Recognition of a fibronectin type III-like domain by a minibinder

The target is a fibronectin type III-like domain-containing protein from Veronia nyctiphanis, and the sequence used here may represent just one domain of it. Its binding site consists largely of β-strands, with some adjoining loops and a short helical segment.

Target sequence: MDGDEIVQMYVSYPQTVFRAPKDLKGFRRVSIKAGEKVTVSLILNATDLRYYDDKAKQWADEAGEYQIHVGASSRTDDLLIHPLTVQS

Starting minibinder, 93 residues: GNGGFAGSELAKEQVDQYKEVYKENEESEIPEEEVLELAQKVLEAKTAEEYEKARNELVEKFAEDPNRFVATVILSPGQILSFEVESKLRFNQ

Folding the sequences together gives this model.
Amino acid sequence: MDGDEIVQMYVSYPQTVFRAPKDLKGFRRVSIKAGEKVTVSLILNATDLRYYDDKAKQWADEAGEYQIHVGASSRTDDLLIHPLTVQS
Amino acid sequence: GNGGFAGSELAKEQVDQYKEVYKENEESEIPEEEVLELAQKVLEAKTAEEYEKARNELVEKFAEDPNRFVATVILSPGQILSFEVESKLRFNQ
């Protein structure tokens, strides 16, 4: 129990289409012993980034500049940010 | 026996995540047997060094898949030490 951390990953969308500005896309509890460090991976499939196009009645891709945000614990305001450019 | 690998439960959880994500990606170009072989190396790691090496191989393979990205996070209690994103993600291939 001691040293448990909750890793959270959010994705901010390019906003070239109307949708929520960001979503929680990953969540992972990790046990870490005091004085140690661990490496974990959070994986996202591209299909999780699609939006529903109401006019076309189908799921669609949004190309552009995304931002990936990662934080530890649910109360941190101190998210690390990494850009992700998705080309069309 | 080595006792220096604190991440054995982590290895199981990471492998489960990789397998689930793999099965959900219908457009993956990675052969399933290759994913299973790399995942087994992670599970068989007996030291932190072996775990990190095996995990890196799996991450590099997944990052080559055009339909996903992998966020790699290094953390200690109460803080994130580093964060990198690996991806060859493209739309309209």

All structures and outcomes here come from computation, and no affinity has been measured.

In the starting model, the binder's first strand pairs through backbone hydrogen bonds with the target strand running from Val38 to Leu44. Its second strand lies against the target's Ile68, Val70 and Leu80, while its helices reach the target's Thr39, Ser41 and Ile43. Each step edits the working design, meaning the best binder so far, and is judged against it.

The first step changes tyrosine 18 to histidine. The tyrosine, in the binder's first helix, hydrogen-bonds to the target's Ser41 and rests against its Ile43. The edit is computed to be unfavorable and is dropped. No reliable binding arrangement emerges, so the histidine's contacts are unknown. Its smaller, more polar ring may be unable to reach the serine while covering the isoleucine.

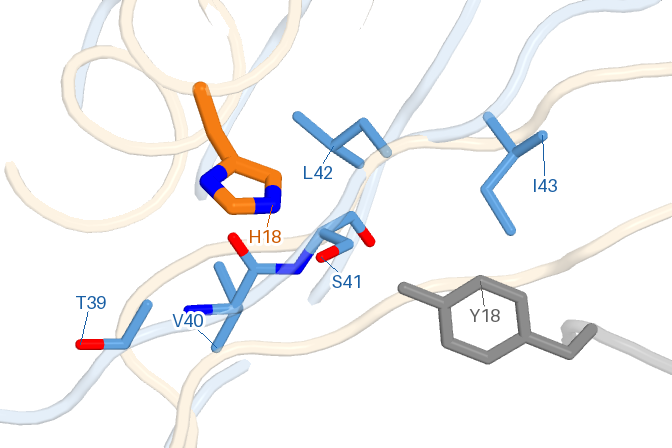
Tyrosine 18 to histidine, overlaid on the earlier pose, with the old side chain gray, the new one orange, and target residues including Ser41 and Ile43 blue. Only one of the repeated predictions is pictured each time, with dashes for its possible hydrogen bonds; the text follows the consensus of the predictions, so the two can differ.

The second step changes valine 21 to leucine, one helical turn along, where the valine also touches the target's Ile43. The computed effect is unfavorable, and valine stays. The variant cannot be placed on the target with confidence. Since both residues are hydrophobic, leucine's greater length or different branching is the likely difficulty.

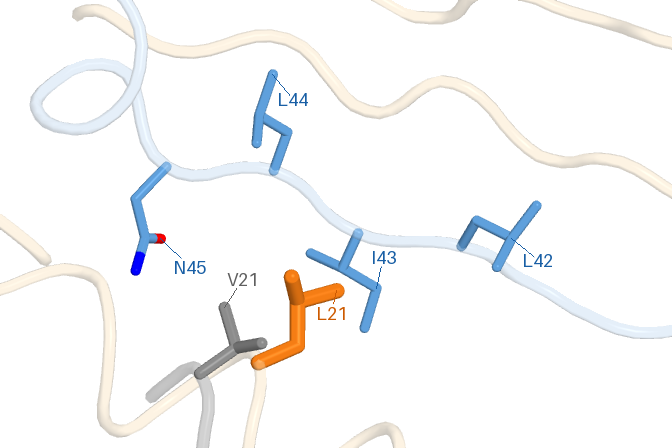
Valine 21 to leucine, overlaid on the earlier pose beside target residues Leu42 through Asn45.

The third step changes phenylalanine 83 to leucine in the binder's second strand, where the ring contacts the target's Ile68, Val70, Leu80, Ile81 and His82. This is computed to be favorable and enters the working design. Leucine gives up Ile68 but keeps the other partners. The binder shifts, its Thr72 gaining a hydrogen bond to the target's Ser41 and its Phe91 meeting the target's Leu49 and Tyr66. A smaller hydrophobic group may let the rest of the interface settle more closely.

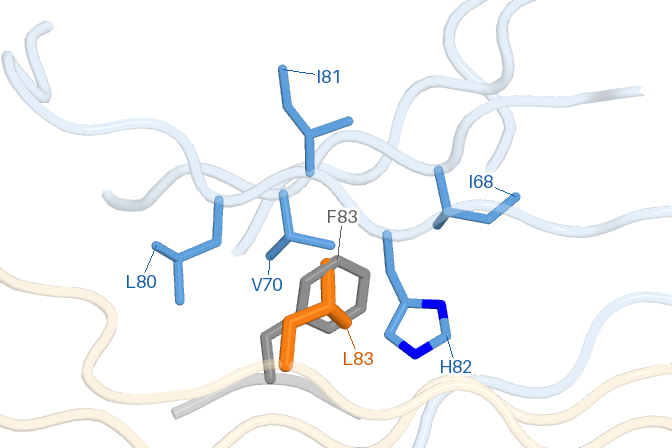
Phenylalanine 83 to leucine among the target's Ile68, Val70, Leu80, Ile81 and His82.

The fourth step changes glutamine 14 to glutamate in the first helix. The glutamine lies against the target's Val40 and hydrogen-bonds to the backbone of its Ser41. Computed to be strongly favorable, the edit is carried forward. Glutamate instead engages the target's Arg28, packing against it and forming a salt bridge. Elsewhere, the binder's Val59 reaches the target's Ser41, while some contacts with the target's Thr39 and Leu49 lapse. The old and new side chains are nearly the same size, so charge complementarity probably explains the gain.

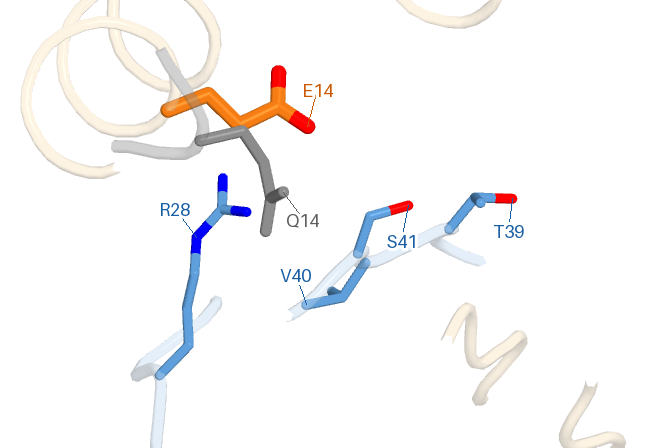
Glutamine 14 to glutamate, with the target's Arg28, Thr39, Val40 and Ser41.

The fifth step changes valine 70 to asparagine, isoleucine 80 to glutamine and serine 82 to methionine. The valine, in the first strand, touches the target's Ile43. In the second strand, the isoleucine covers the target's Gly71, Ala72 and Leu80, and the serine grazes that same leucine. The combination is computed to be strongly unfavorable and is discarded. No dependable complex is predicted. Making hydrophobic contact residues polar is a plausible cause, although the edits cannot be judged separately.

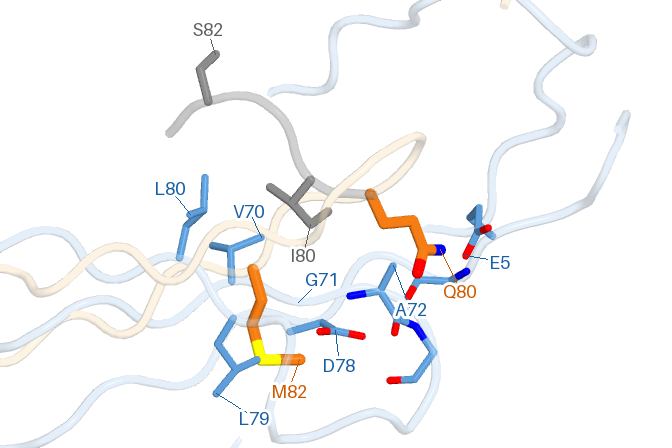
Isoleucine 80 to glutamine and serine 82 to methionine, overlaid on the earlier pose near the target's Gly71, Ala72 and Leu80.

The sixth step changes glutamate 14 to leucine, phenylalanine 69 to tyrosine and isoleucine 80 to alanine. The glutamate pairs with the target's Arg28, and the isoleucine covers its Gly71, Ala72 and Leu80. The phenylalanine projects from the first strand among the target's Met9, Leu44, Ile68 and Leu84. Together the edits are computed to be strongly unfavorable, and none is kept. The binder's placement becomes uncertain. Losing the charge, bringing a hydroxyl into nonpolar surroundings and shortening a packing side chain could each contribute.

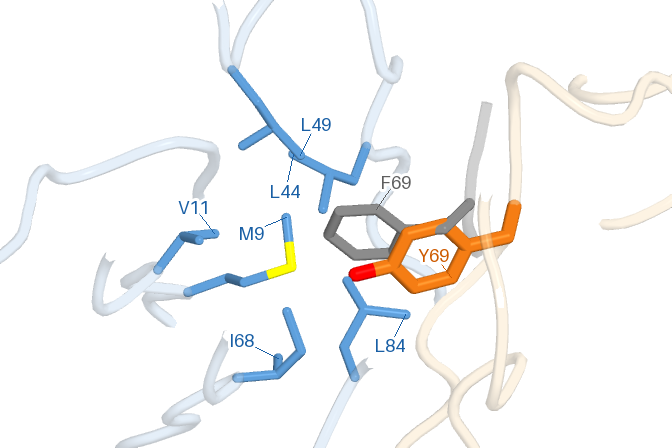
Phenylalanine 69 to tyrosine among target residues including Met9, Leu44, Ile68 and Leu84.

The seventh step changes only glutamate 14 to alanine, again replacing the partner of the target's Arg28. The result is computed to be unfavorable, so glutamate remains. Alanine scarcely reaches the arginine. The binder's Arg55 also loses its hydrogen bond to the target's Ser41, though its Ile74 regains the target's Thr39. The comparison suggests that the salt bridge adds to predicted binding but is not needed to hold the binder in place.

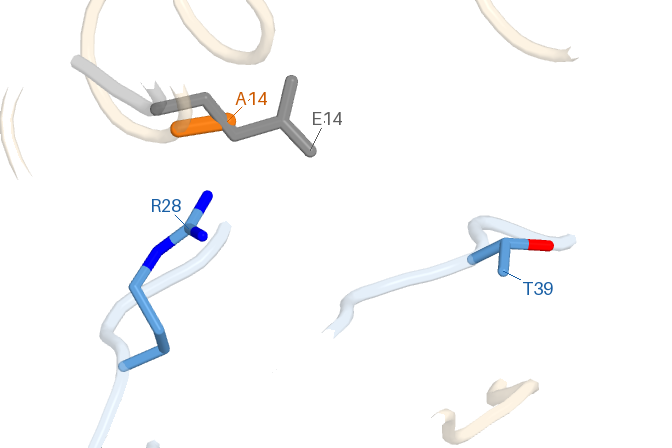
Glutamate 14 to alanine beside the target's Arg28 and Thr39.

The eighth step changes valine 73 to asparagine. This first-strand valine pairs its backbone with the target's Val40 and sets its side chain against the target's Val70. The edit is computed to be strongly unfavorable and is set aside. The model yields no trustworthy bound position. Asparagine is polar and less suited to a β-strand than valine, so it may disturb both packing and pairing.

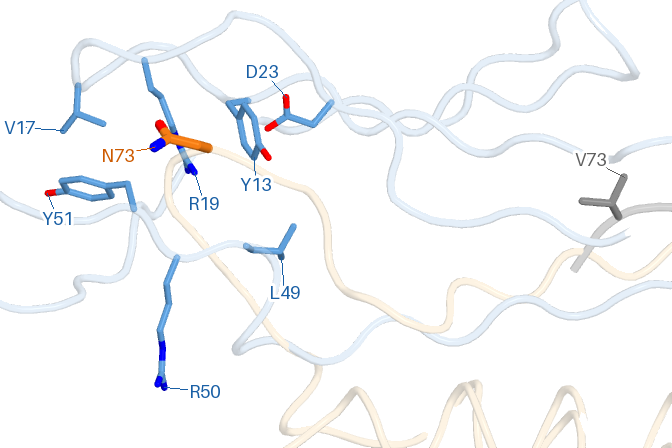
Valine 73 to asparagine, overlaid on the earlier pose, with target residues including Tyr13, Val17, Leu49 and Tyr51.

The ninth step changes leucine 75 to isoleucine, farther along the same strand. The leucine contacts the target's Glu5, Val7, Ile32 and Val38, pairing with the backbone of the last. The edit is computed to be essentially neutral, and the working design keeps leucine. Isoleucine loses Val7 but preserves the rest, while the binder's Val73 adds packing against the target's Val40. This patch appears to accept either aliphatic shape.

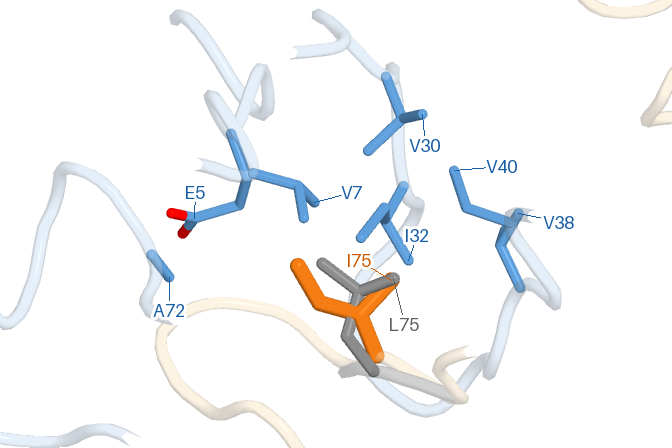
Leucine 75 to isoleucine near the target's Glu5, Val7, Ile32 and Val38.

The tenth step changes proline 77 to leucine in the loop between the binder's strands, where proline touches the target's Met1 and Ile32. The computed effect is strongly unfavorable, and proline is retained. Leucine contacts the target's Gly3 and Ile32. Farther away, the binder's Tyr18 and Asn25 lose hydrogen bonds to the target's Ser41 backbone and Asn45, respectively, and its Glu27 loses a salt bridge to the target's Arg50. The local contacts do not explain the penalty, which may reflect these distant losses.

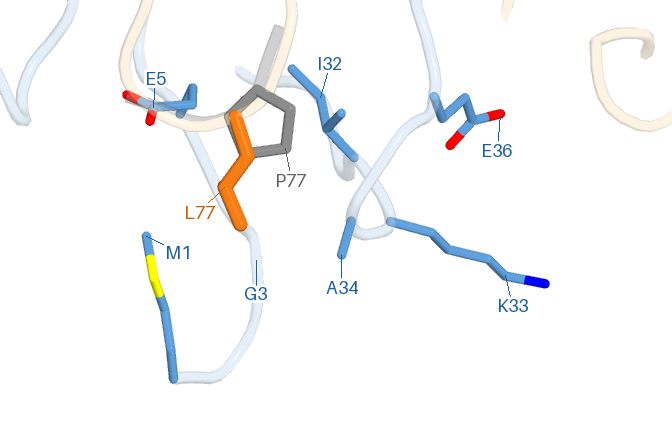
Proline 77 to leucine near the target's Met1, Gly3 and Ile32.

The eleventh step changes phenylalanine 69 to asparagine. The ring sits among the target's Met9, Leu44, Ile68 and Leu84, and the backbone pairs with that of Leu44. This edit is computed to be strongly unfavorable and is not adopted. No convincing bound arrangement is found. An amide would shed water here with few hydrogen-bond partners in return, a likely source of the cost.

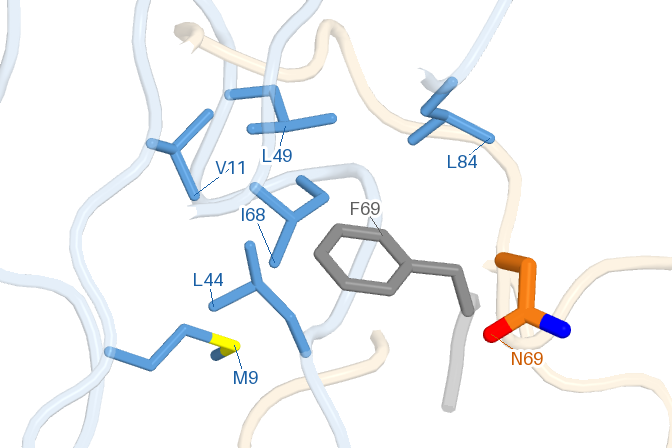
Phenylalanine 69 to asparagine, overlaid on the earlier pose among the target's Met9, Leu44, Ile68 and Leu84.

The twelfth step changes glutamate 14 to phenylalanine, proline 77 to phenylalanine and glutamine 93 to arginine. The glutamate pairs with the target's Arg28, the proline meets its Met1 and Ile32, and the terminal glutamine brushes its Asp61 and Ser88. The set is computed to be strongly unfavorable, leaving the working design unchanged. The new contacts cannot be assigned reliably. Single edits at positions 14 and 77 have already proved costly, so either could contribute here.

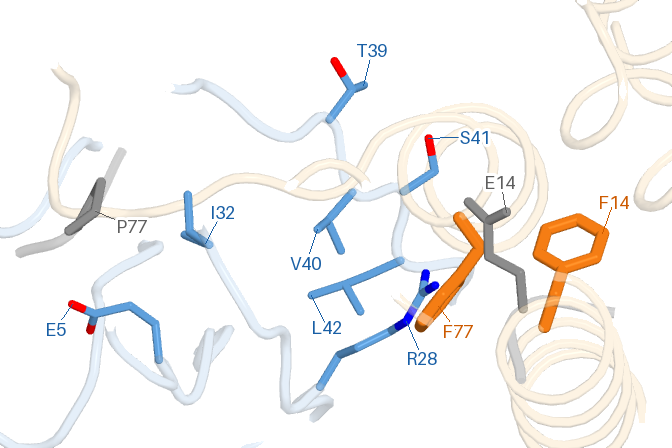
Proline 77 to phenylalanine and glutamate 14 to phenylalanine, overlaid on the earlier pose with target residues including Arg28 and Ile32.

The thirteenth step changes glutamate 14 to alanine and arginine 68 to tyrosine. The glutamate makes the salt bridge to the target's Arg28. The arginine, in the first strand, lies across the target's Ile43 and Asn45 and hydrogen-bonds to the latter. The pair is computed to be favorable, and both edits are kept. Alanine again hardly meets Arg28, while tyrosine covers Ile43 and Asn45 without the hydrogen bond. The binder's Arg55 switches its hydrogen bond from the target's Ser41 to the Thr39 backbone, and the binder's Glu24 no longer sits near the target's like-charged Asp48. Because alanine alone is unfavorable, the gain points to tyrosine, whose ring may offer a better packing surface.

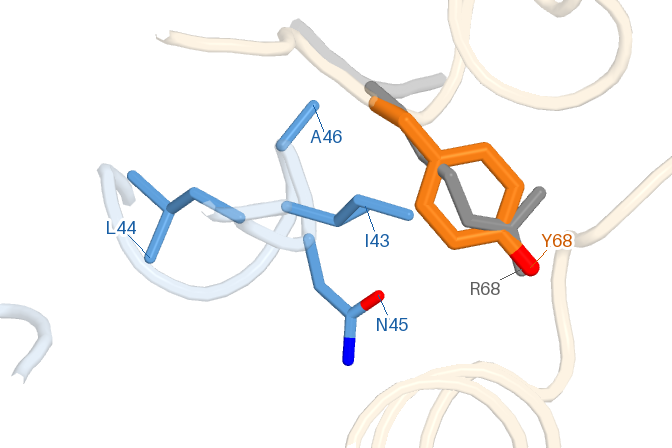
Arginine 68 to tyrosine beside target residues Ile43 through Ala46.

The fourteenth step changes phenylalanine 69 to valine, proline 77 to arginine and glycine 78 to lysine. The phenylalanine now contacts the target's Met9, Leu44, Leu49, Ile68 and Leu84. In the loop, the proline touches the target's Ile32, and the glycine backbone hydrogen-bonds to the target's Glu5. The combination is computed to be favorable and becomes the working design. Valine preserves the strand pairing and packs against Leu44 and Leu84. Arginine hydrogen-bonds to the backbones of the target's Met1 and Ile32 and lies along its Gly3, Ile32, Lys33 and Ala34, whereas lysine only skims its Arg75 and Asp78. The arginine's contacts may outweigh the loss of ring packing, but no edit is tested alone.

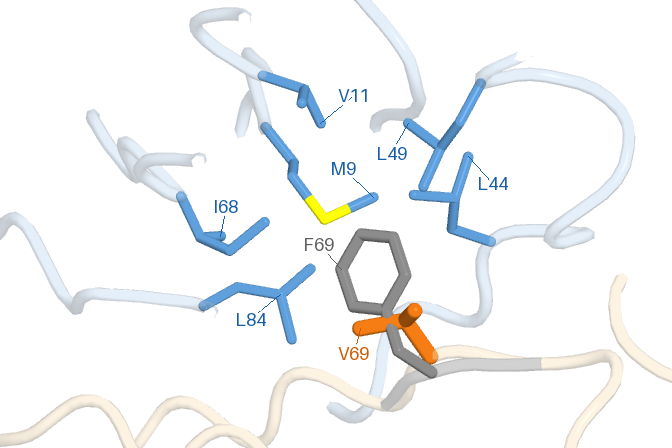
Phenylalanine 69 to valine, with target residues including Leu44, Leu49 and Leu84.

The fifteenth step changes valine 59 to histidine in the third helix, where valine rests on the target's Ser41. The computed outcome is unfavorable, so valine stays. Histidine hydrogen-bonds to that serine, but the binder's Thr72 loses its own bond to it. The bulkier residue may merely trade one hydrogen bond for another while burying a polar ring, a cost that new contacts from the binder's Gln17 apparently do not repay.

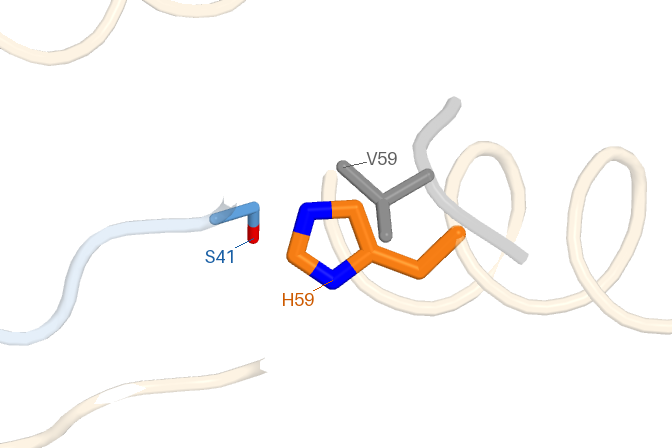
Valine 59 to histidine beside the target's Ser41.

The sixteenth step changes valine 69 to tryptophan and arginine 77 to threonine. The valine touches the target's Leu44 and Leu84, and the arginine bonds to the target backbone at Met1 and Ile32. These edits are computed to be strongly unfavorable and are dropped. The predicted complex is too uncertain to interpret. Tryptophan may crowd the hydrophobic patch, and threonine may be too short to replace the arginine's bonds, but their shares are unknown.

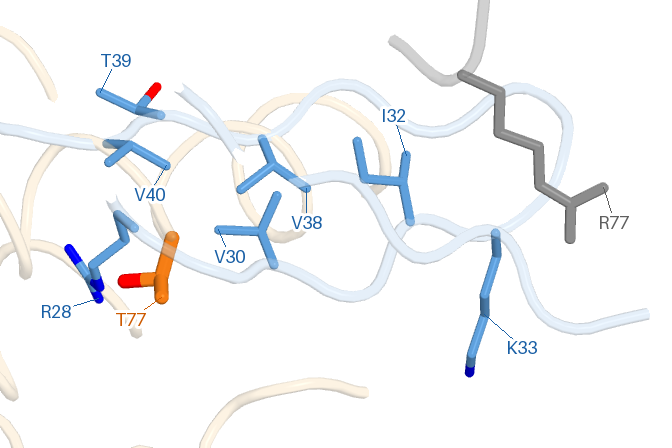
Arginine 77 to threonine, overlaid on the earlier pose with target residues including Ile32, Lys33 and Val38.

The best design overall comes from the fourteenth step and differs from the start by carrying Ala14, Tyr68, Val69, Arg77, Lys78 and Leu83. Together these changes are computed to be strongly favorable, and the interface is predicted with confidence.

Final sequence: GNGGFAGSELAKEAVDQYKEVYKENEESEIPEEEVLELAQKVLEAKTAEEYEKARNELVEKFAEDPNYVVATVILSRKQILSLEVESKLRFNQ

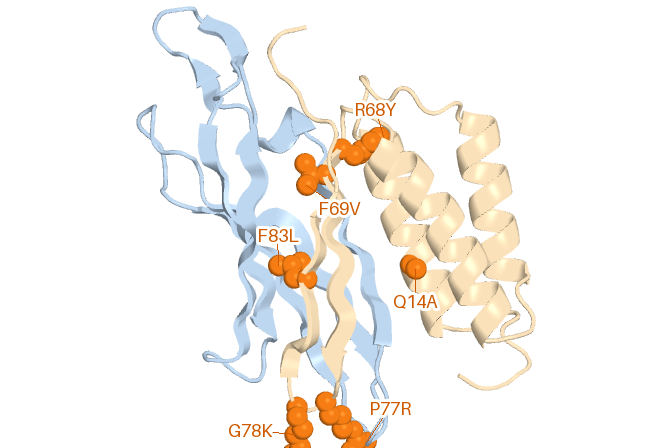
The final complex, with the target pale blue, the binder pale orange, and side chains that differ from the start as orange spheres.

The predictions favor a binder that pairs a strand with the target's Val38 to Leu44 and supports it with hydrophobic side chains. Binder position 69 accommodates phenylalanine or, alongside the loop edits, valine. Valine suits position 73, leucine or isoleucine suits 75, and leucine is preferred to phenylalanine at 83, with Ile80 packing nearby. Around the target's Ser41, Ile43 and Asn45, the models favor tyrosines at binder positions 18 and 68 and compact valines at 21 and 59.

Polar groups are favored where they find specific partners. Arginine at binder position 77 reaches the target backbone, although its benefit is seen only in combination. Glutamate at 14 improves predicted binding, apparently through the target's Arg28, even though the final design does without it. The predictions argue against asparagine at binder positions 69 and 73, histidine at 18 and 59, and leucine at 21 and 77. With less certainty, because the edits come in groups, they also discourage tyrosine or tryptophan at 69 and a small or polar residue at 80.